User: The target is a bacterial endonuclease: METEDCKGYIYILTTKDNNVLYIGSTVDLKRRLRQHKNGHTIFTHKYHLSKLVWYQEFASISNARIREKQMKKWNRQWKINIINKLNPHWTDLDL

The starting antibody Fv, with heavy (HC) and light (LC) chains each numbered sequentially: VH: QVQLQQPGAELVKPGASVKLSCKASGYTFTKYNMHWVKQRPGHGLEWIGEIALLLDAANYNEKIQKKATLTADKSSSTAFMQLSSLTSEDSAVYYCARQEGLDGMDVWGAGTTVTVSS VL: DILLTQSPAILSVSPGERVSFSCRASQSVDDLLHWYQQRTNGSPRLLIKYASELASGIPSRFSGSGSGTDFTLSINSVESEDIANYYCQQSLSVTDTFGSGTKLEIK

The two are predicted to dock like this:
Amino acid sequence: METEDCKGYIYILTTKDNNVLYIGSTVDLKRRLRQHKNGHTIFTHKYHLSKLVWYQEFASISNARIREKQMKKWNRQWKINIINKLNPHWTDLDL
Amino acid sequence: QVQLQQPGAELVKPGASVKLSCKASGYTFTKYNMHWVKQRPGHGLEWIGEIALLLDAANYNEKIQKKATLTADKSSSTAFMQLSSLTSEDSAVYYCARQEGLDGMDVWGAGTTVTVSS
Amino acid sequence: DILLTQSPAILSVSPGERVSFSCRASQSVDDLLHWYQQRTNGSPRLLIKYASELASGIPSRFSGSGSGTDFTLSINSVESEDIANYYCQQSLSVTDTFGSGTKLEIK
Repeated sequence: METEDCKGYIYILTTKDNNVLYIGSTVDLKRRLRQHKNGHTIFTHKYHLSKLVWYQEFASISNARIREKQMKKWNRQWKINIINKLNPHWTDLDL
Repeated sequence: QVQLQQPGAELVKPGASVKLSCKASGYTFTKYNMHWVKQRPGHGLEWIGEIALLLDAANYNEKIQKKATLTADKSSSTAFMQLSSLTSEDSAVYYCARQEGLDGMDVWGAGTTVTVSS
Repeated sequence: DILLTQSPAILSVSPGERVSFSCRASQSVDDLLHWYQQRTNGSPRLLIKYASELASGIPSRFSGSGSGTDFTLSINSVESEDIANYYCQQSLSVTDTFGSGTKLEIK
């Protein structure tokens, strides 16, 4: 479990209008984003959460999951802050 | 092997502008944001701003007079900070440092010493 | 913006002693607080990230603790090469901020 295959990512998706924020984690960011776009994730498909506005790589998926759980408890303004810091125009990063 | 290379010194006249460079090597340039930090002699570290290299977007410290404009050249993996309307209070060491997301700034340049003298 | 207050400004200790550095934030930053060492004429060096995680290559005598507004950096047995300034920094807000620093002196 200590190989490079154990790297993880946290990401934030939003709607076209930036109204809803979804935080997820994964070991393979590009594959997970394709799953969201193809409707394999019921929640994000139902609410049209397809615009990637933020992500970060972690050395282990375990660390990414801990950070994901932490960030899901943040108020909306804190999530907006980290997005604005790195992506102030909320451009789709489209990996 | 991960390095941020900065020129050692710049001597400039009051009222002039200077463009400081920070050349990155040994990593994927656009994966990290580039920060710029000022340190006057005998003083602490002052955050100037950052540029998100993937998006060419910059944020600046709103608590200080804006003197800096941050840019980057992705083809040469080089970040730039232009300082304008220089005064003696701008004499300082200027560091670049990289950061990914919420992490700390893990790699720093050696700093460029800017001396503003009449 | 979030103000980071470091105390004391100067710590003077003997080799082998335990020393602690304080950083207080004006608002909660969760654990998004990082610690740096800067030796004379050197660049800052990341010591601790996320309040308590040792950065790569940092000796185990360094440790960090805290969450929210009150944070501590500790050196459990000070060595002469630890003579430096120590800074805290938060990465939660749009404007990053550094503390004013604490200078460590060895008697």

All structures here, and all verdicts on whether a swap helps, hurts or preserves binding, come from computation rather than measurement.

Before I put LC D30K on the order sheet, is it predicted to hurt binding?

Model: Yes, predicted binding suffers badly, and the swap is dropped. LC Asp30, in CDR-L1, hydrogen-bonds to the target's Gln70 and Trp74 and rests against Trp78. With lysine, no reliable binding pose emerges. A long, positive side chain cannot accept those hydrogen bonds, which probably explains the loss.

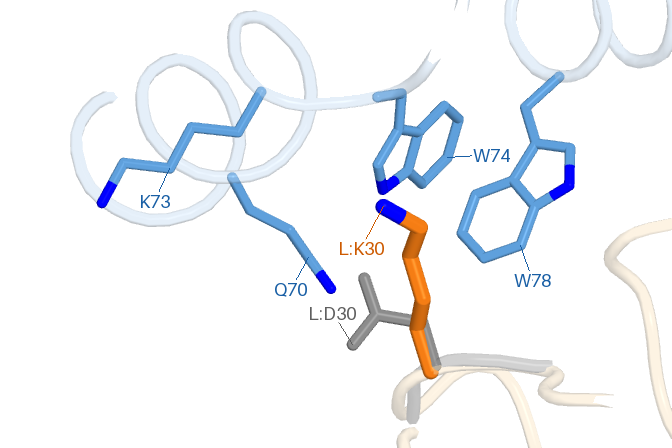
LC D30K is laid onto the earlier pose near target Gln70, Lys73, Trp74 and Trp78, with the old side chain gray, the new one orange and target residues blue. Each close-up shows one of several predicted models, with close polar atoms joined by dashes; the discussion ignores those that don't recur across predictions.

User: Does LC L32H impair binding?

Model: Yes, modelled binding is severely impaired, so the baseline stays. LC Leu32, also in CDR-L1, lies against the target's Trp74, and the histidine variant cannot be placed on the target with confidence. A flat, polar ring seems a poor substitute for an aliphatic side chain here.

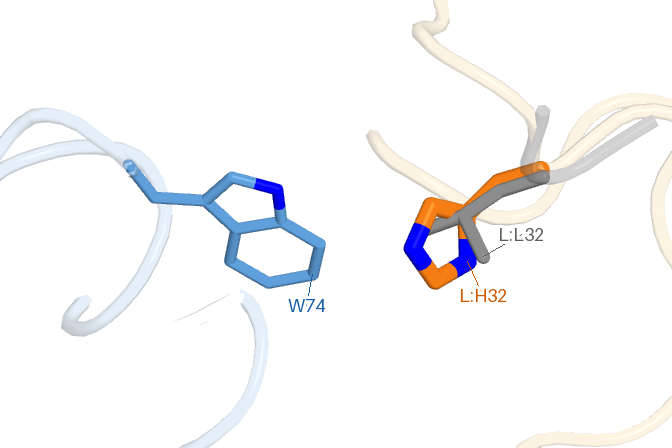
LC L32H is overlaid on the earlier pose beside target Trp74.

User: What happens to affinity with HC A52G?

Model: Predicted affinity rises, and this variant becomes the baseline. HC Ala52, in CDR-H2, packs against the target's Leu86, whereas glycine only grazes it. Removing the methyl group may give Leu86 room to settle among the neighboring HC residues.

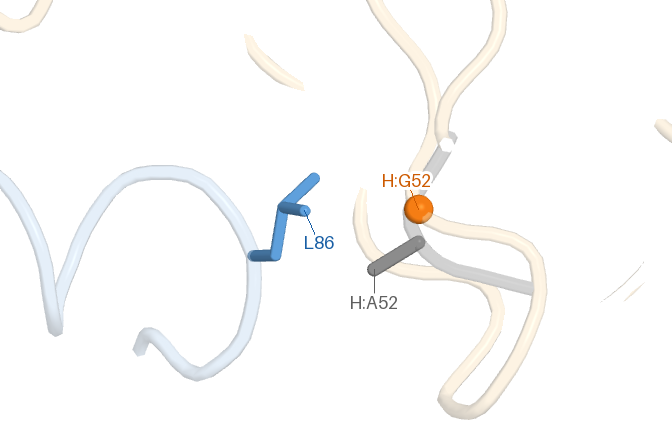
HC A52G is shown with target Leu86.

User: Does HC L102S improve binding, or is it a liability?

Model: It is predicted to be a major liability, so leucine stays. HC Leu102, in CDR-H3, nestles against the target's Trp54, Trp74 and Ile82 while its backbone hydrogen-bonds to Gln56. Serine yields no dependable pose, presumably because it is too small and polar to fill that hydrophobic patch.

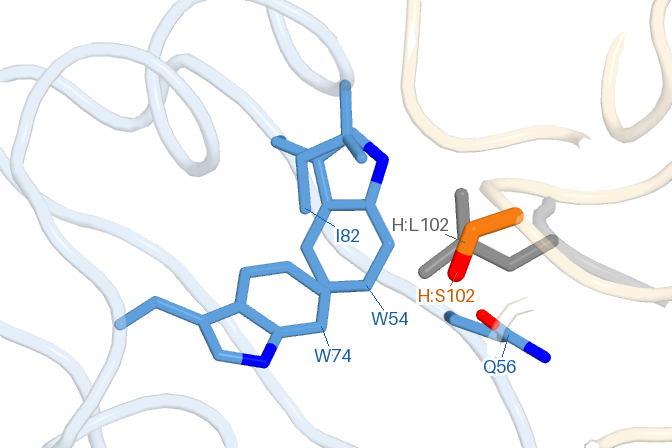
HC L102S is shown with target Trp54, Gln56, Trp74 and Ile82.

User: Is the LC L32I variant predicted to strengthen or weaken binding?

Model: It is predicted to strengthen it greatly, and it becomes the baseline. Isoleucine packs on the target's Trp74 just as leucine does. Elsewhere, HC Leu54 picks up target Leu93, and HC Asp103 loses its hydrogen bond to target Gln56. Branching nearer the backbone may improve the fit, but these contacts don't explain so large a gain.

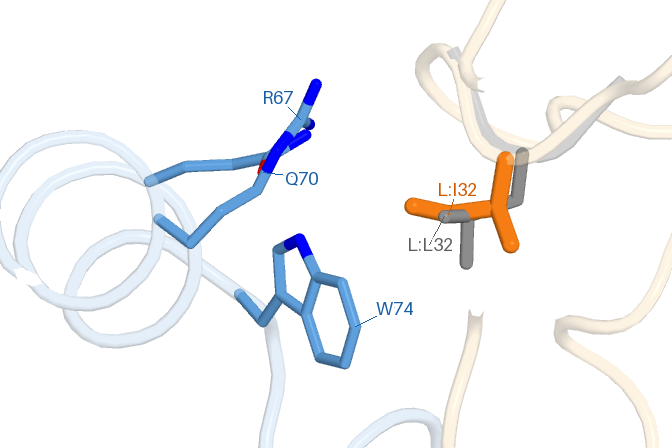
LC L32I is shown with target Arg67, Gln70 and Trp74.

User: Does the HC E100Q variant bind more tightly than the baseline?

Model: Yes, it is expected to bind more tightly, and the swap is carried forward. In CDR-H3, Gln100 keeps glutamate's packing on the target's Glu57 and its hydrogen bond to that residue's backbone, though it no longer packs on Gln56. The likely benefit is removing a negative charge next to an acidic target residue.

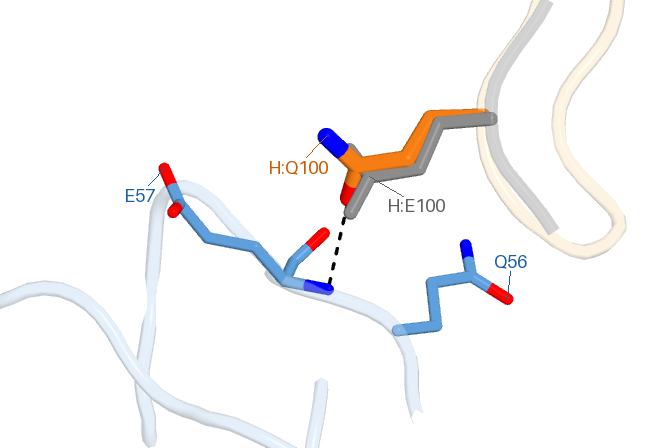
HC E100Q is shown with target Gln56 and Glu57.

User: Before I order HC M105I, is it expected to hurt binding?

Model: No, it is essentially neutral in the predictions, and the baseline keeps methionine. Neither side chain makes a lasting target contact from this CDR-H3 position, so exchanging one hydrophobic residue for another apparently matters little.

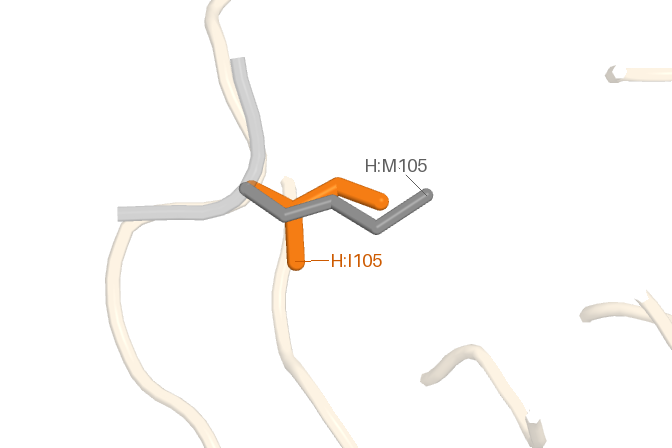
HC M105I is shown with no target residue near enough to draw.

User: Does LC I32P impair binding?

Model: Yes, predicted binding is impaired, so isoleucine stays. Proline still packs on the target's Trp74, but nearby LC Asp30 loses its hydrogen bond to target Gln70. Proline's constrained backbone may shift CDR-L1 enough to misalign that neighbor.

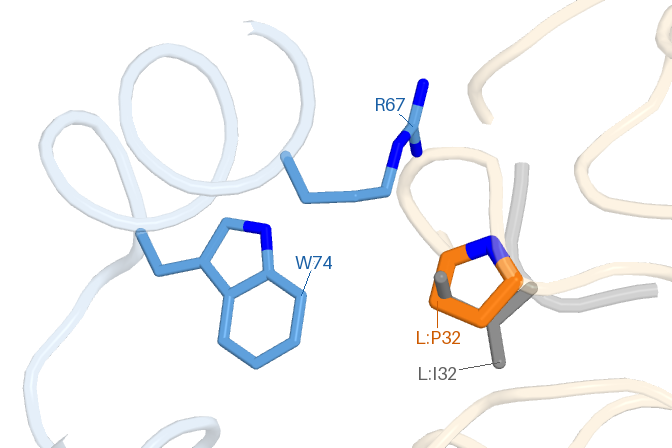
LC I32P is shown with target Arg67 and Trp74.

User: What happens to affinity when LC Y50N is introduced?

Model: Computed affinity holds steady, and the baseline is unchanged. LC Tyr50, in CDR-L2, hydrogen-bonds to the target's Gln56 and leans on Arg67. Asparagine hydrogen-bonds to Arg67 instead, while HC Leu102 gains packing on Arg67 and HC Asp103 regains its bond to Gln56. The new contacts seem to offset the lost ones.

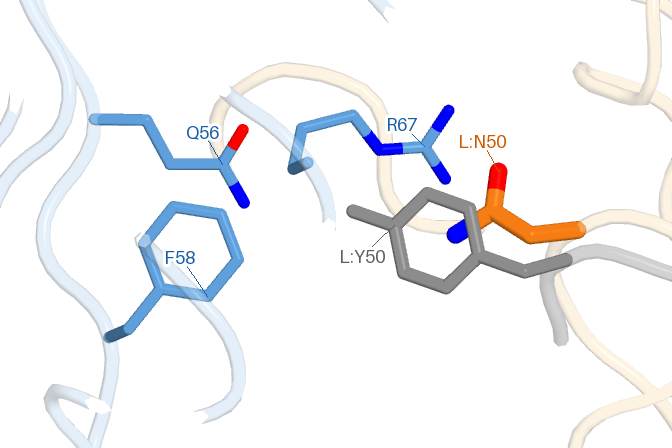
LC Y50N is shown with target Gln56, Phe58 and Arg67.

User: Is HC G101Y an improvement or a liability?

Model: It is a predicted liability and is set aside. HC Gly101, in CDR-H3, only brushes the target's Trp54 and Gln56. Tyrosine packs on both, plus Tyr55 and Leu86, but HC Leu102 loses contact with target Ile82. The ring may win its contacts by disturbing a more valuable neighbor.

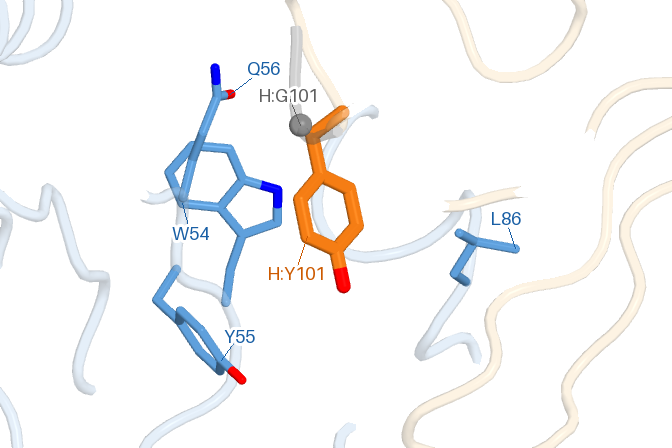
HC G101Y is shown with target Trp54, Tyr55, Gln56 and Leu86.

User: Is HC G52L predicted to strengthen or weaken binding?

Model: It is predicted to weaken it sharply, so glycine remains. Leucine reaches the target's Leu86 and Pro88, and LC Val94 gains contacts with target Asn84 and Lys85. However, HC Asn33, Glu50 and Ala57 all lose their packing on Leu86. With glycine ahead of both alanine and leucine, position 52 seems most useful as space for that target side chain.

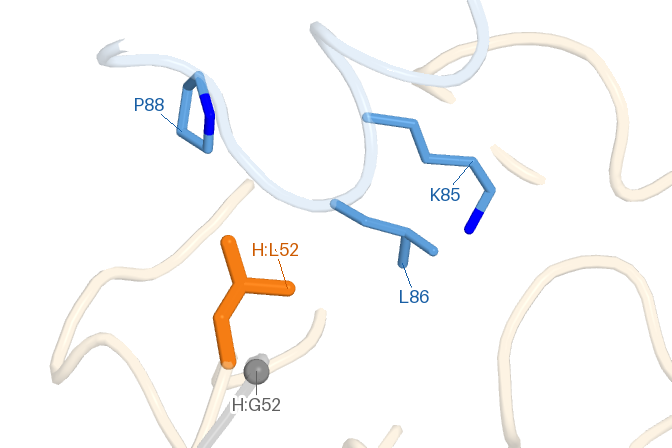
HC G52L is shown with target Lys85, Leu86 and Pro88.

User: Does the HC L54M variant bind more tightly than the baseline?

Model: No, it is modelled to bind about as tightly, and it isn't adopted. Leucine and methionine at this CDR-H2 position both pack on the target's Tyr55 and Leu93, suggesting that either flexible hydrophobic side chain covers the patch adequately.

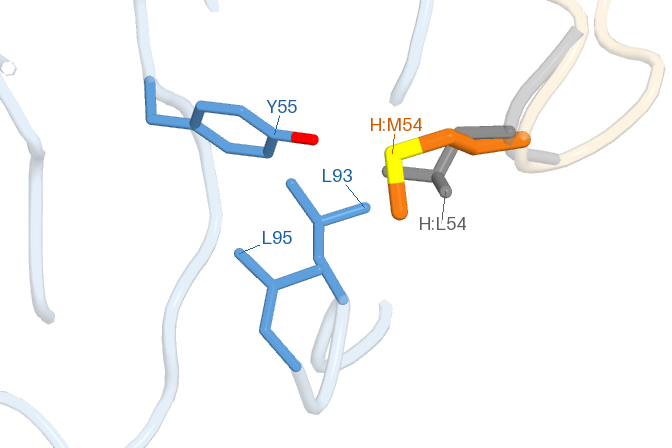
HC L54M is shown with target Tyr55, Leu93 and Leu95.

User: Before HC G101F goes on the order sheet, does it hurt predicted binding?

Model: Yes, predicted binding suffers, and glycine stays. Where glycine makes only glancing contact, phenylalanine packs on the target's Trp54, Phe58, Arg67 and Met71, and its backbone hydrogen-bonds to Gln56. Meanwhile, HC Gln100 loses its packing on target Glu57, and LC Tyr50 its bond to Gln56. Like tyrosine, this ring appears to crowd out established contacts.

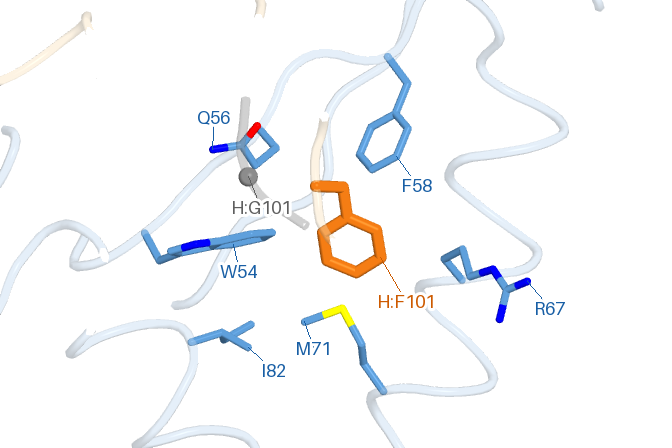
HC G101F is shown with target Trp54, Gln56, Phe58, Arg67, Met71 and Ile82.

User: Does LC V94T impair binding?

Model: No, predicted binding is left intact, and the baseline keeps valine. LC Val94, in CDR-L3, packs on the target's Asn81. The similarly shaped threonine hydrogen-bonds to Asn81's backbone and rests on Lys85. That bond may only repay the cost of taking a hydroxyl out of water.

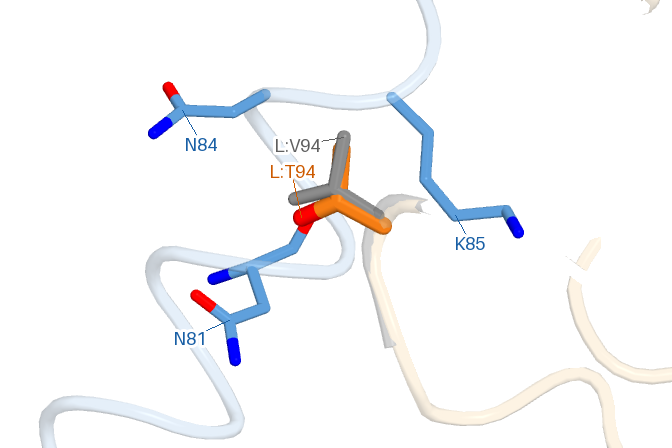
LC V94T is shown with target Asn81, Asn84 and Lys85.

User: What does LC S28N do to affinity?

Model: Expected affinity holds steady, so serine stays. Both residues lie against the target's Trp78 from this CDR-L1 position, and asparagine's larger amide adds no new interaction.

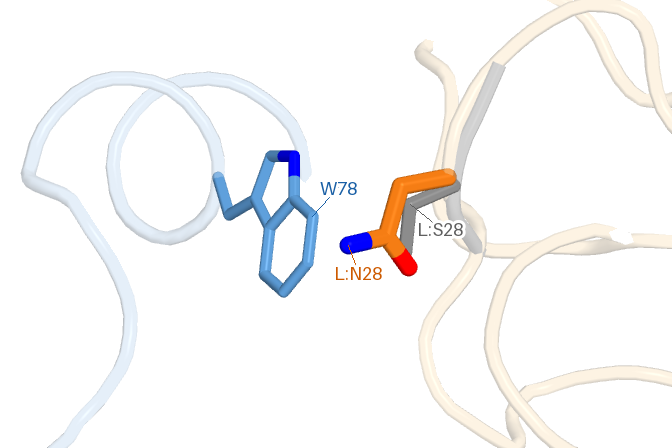
LC S28N is shown with target Trp78.

User: Does LC S28D improve binding, or is it a liability?

Model: Neither; it is computed to be neutral and isn't carried forward. Aspartate also keeps the contact with the target's Trp78. The position seems to tolerate small polar residues, whether neutral or negative.

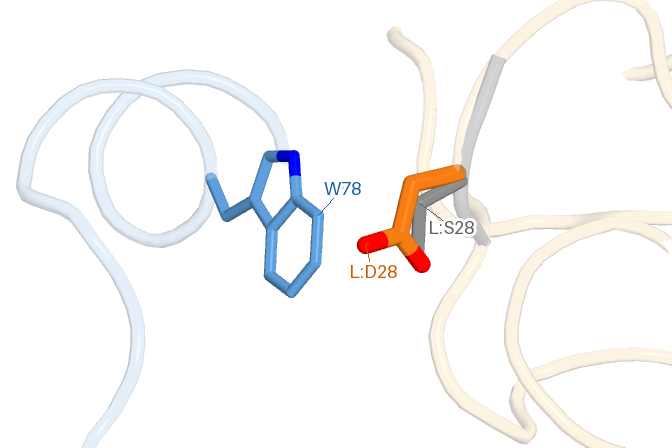
LC S28D is shown with target Trp78.

User: Is LC I32N predicted to strengthen or weaken binding?

Model: It is predicted to weaken it, so the baseline keeps isoleucine. Asparagine scarcely reaches the target's Trp74, and LC Asp30 again loses its bond to target Gln70. Taken with histidine, proline and leucine, this suggests that position 32 needs both nonpolar character and a particular shape.

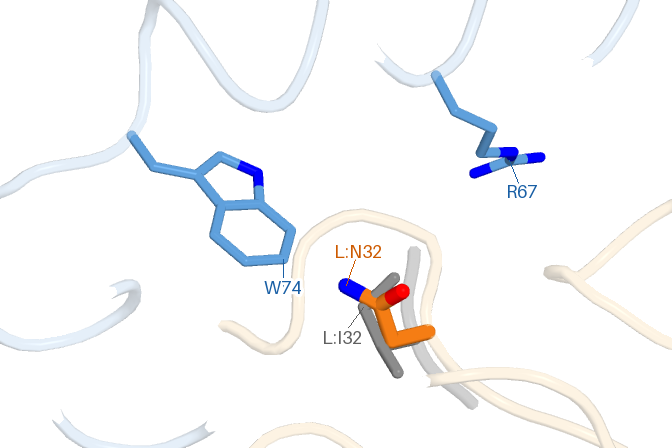
LC I32N is shown with target Arg67 and Trp74.

User: Does the HC L55A variant bind more tightly than the baseline?

Model: No, predicted binding is about the same, and leucine stays. HC Leu55, in CDR-H2, packs on the target's Asn87 and Leu93. Alanine keeps only Asn87, while HC Ala57 gains contact with target Pro88. Either that compensates or leucine's extra reach contributes little.

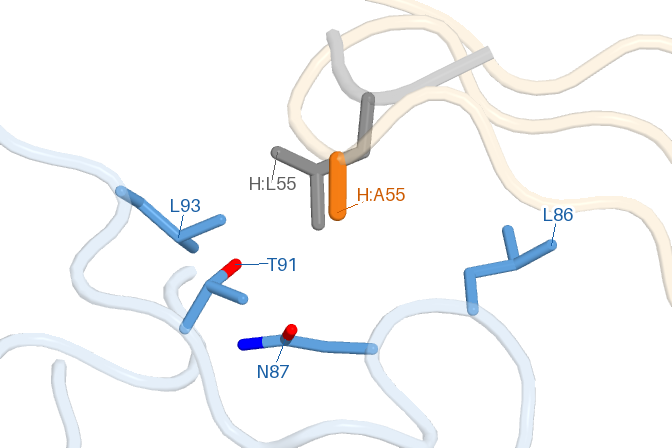
HC L55A is shown with target Leu86, Asn87, Thr91 and Leu93.

User: Which design comes out best overall?

Model: The one carrying HC A52G/E100Q and LC L32I. It is predicted to bind far better than the start, with a confidently modelled interface: VH: QVQLQQPGAELVKPGASVKLSCKASGYTFTKYNMHWVKQRPGHGLEWIGEIGLLLDAANYNEKIQKKATLTADKSSSTAFMQLSSLTSEDSAVYYCARQQGLDGMDVWGAGTTVTVSS VL: DILLTQSPAILSVSPGERVSFSCRASQSVDDILHWYQQRTNGSPRLLIKYASELASGIPSRFSGSGSGTDFTLSINSVESEDIANYYCQQSLSVTDTFGSGTKLEIK

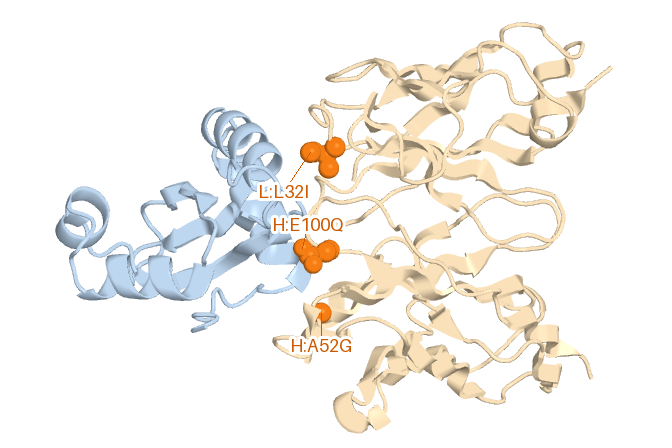
The whole final complex shows the target in pale blue, the binder in pale orange and the side chains that differ from the start as orange spheres.

User: What does this target want from a binder?

Model: The predictions favor aliphatic side chains around the target's Trp74: leucine at HC 102, which also reaches Trp54 and Ile82, and isoleucine at LC 32. They favor aspartate at LC 30 for hydrogen bonds to target Gln70 and Trp74, neutral glutamine at HC 100 beside target Glu57, and glycine at HC 52, apparently to make room for target Leu86.

The modelled interface also holds salt bridges from HC Glu50 and LC Asp96 to target Lys85, LC Asp31 to target Arg67, and HC Lys31 to target Glu57, though no variant probes them. HC 54, 55 and 105 and LC 28, 50 and 94 tolerate the swaps tried without a predicted gain.

The predictions disfavor lysine at LC 30, polar residues or proline at LC 32, and serine at HC 102. They also argue against bulk at HC 52 and aromatic rings at HC 101, where new contacts come at the expense of existing ones.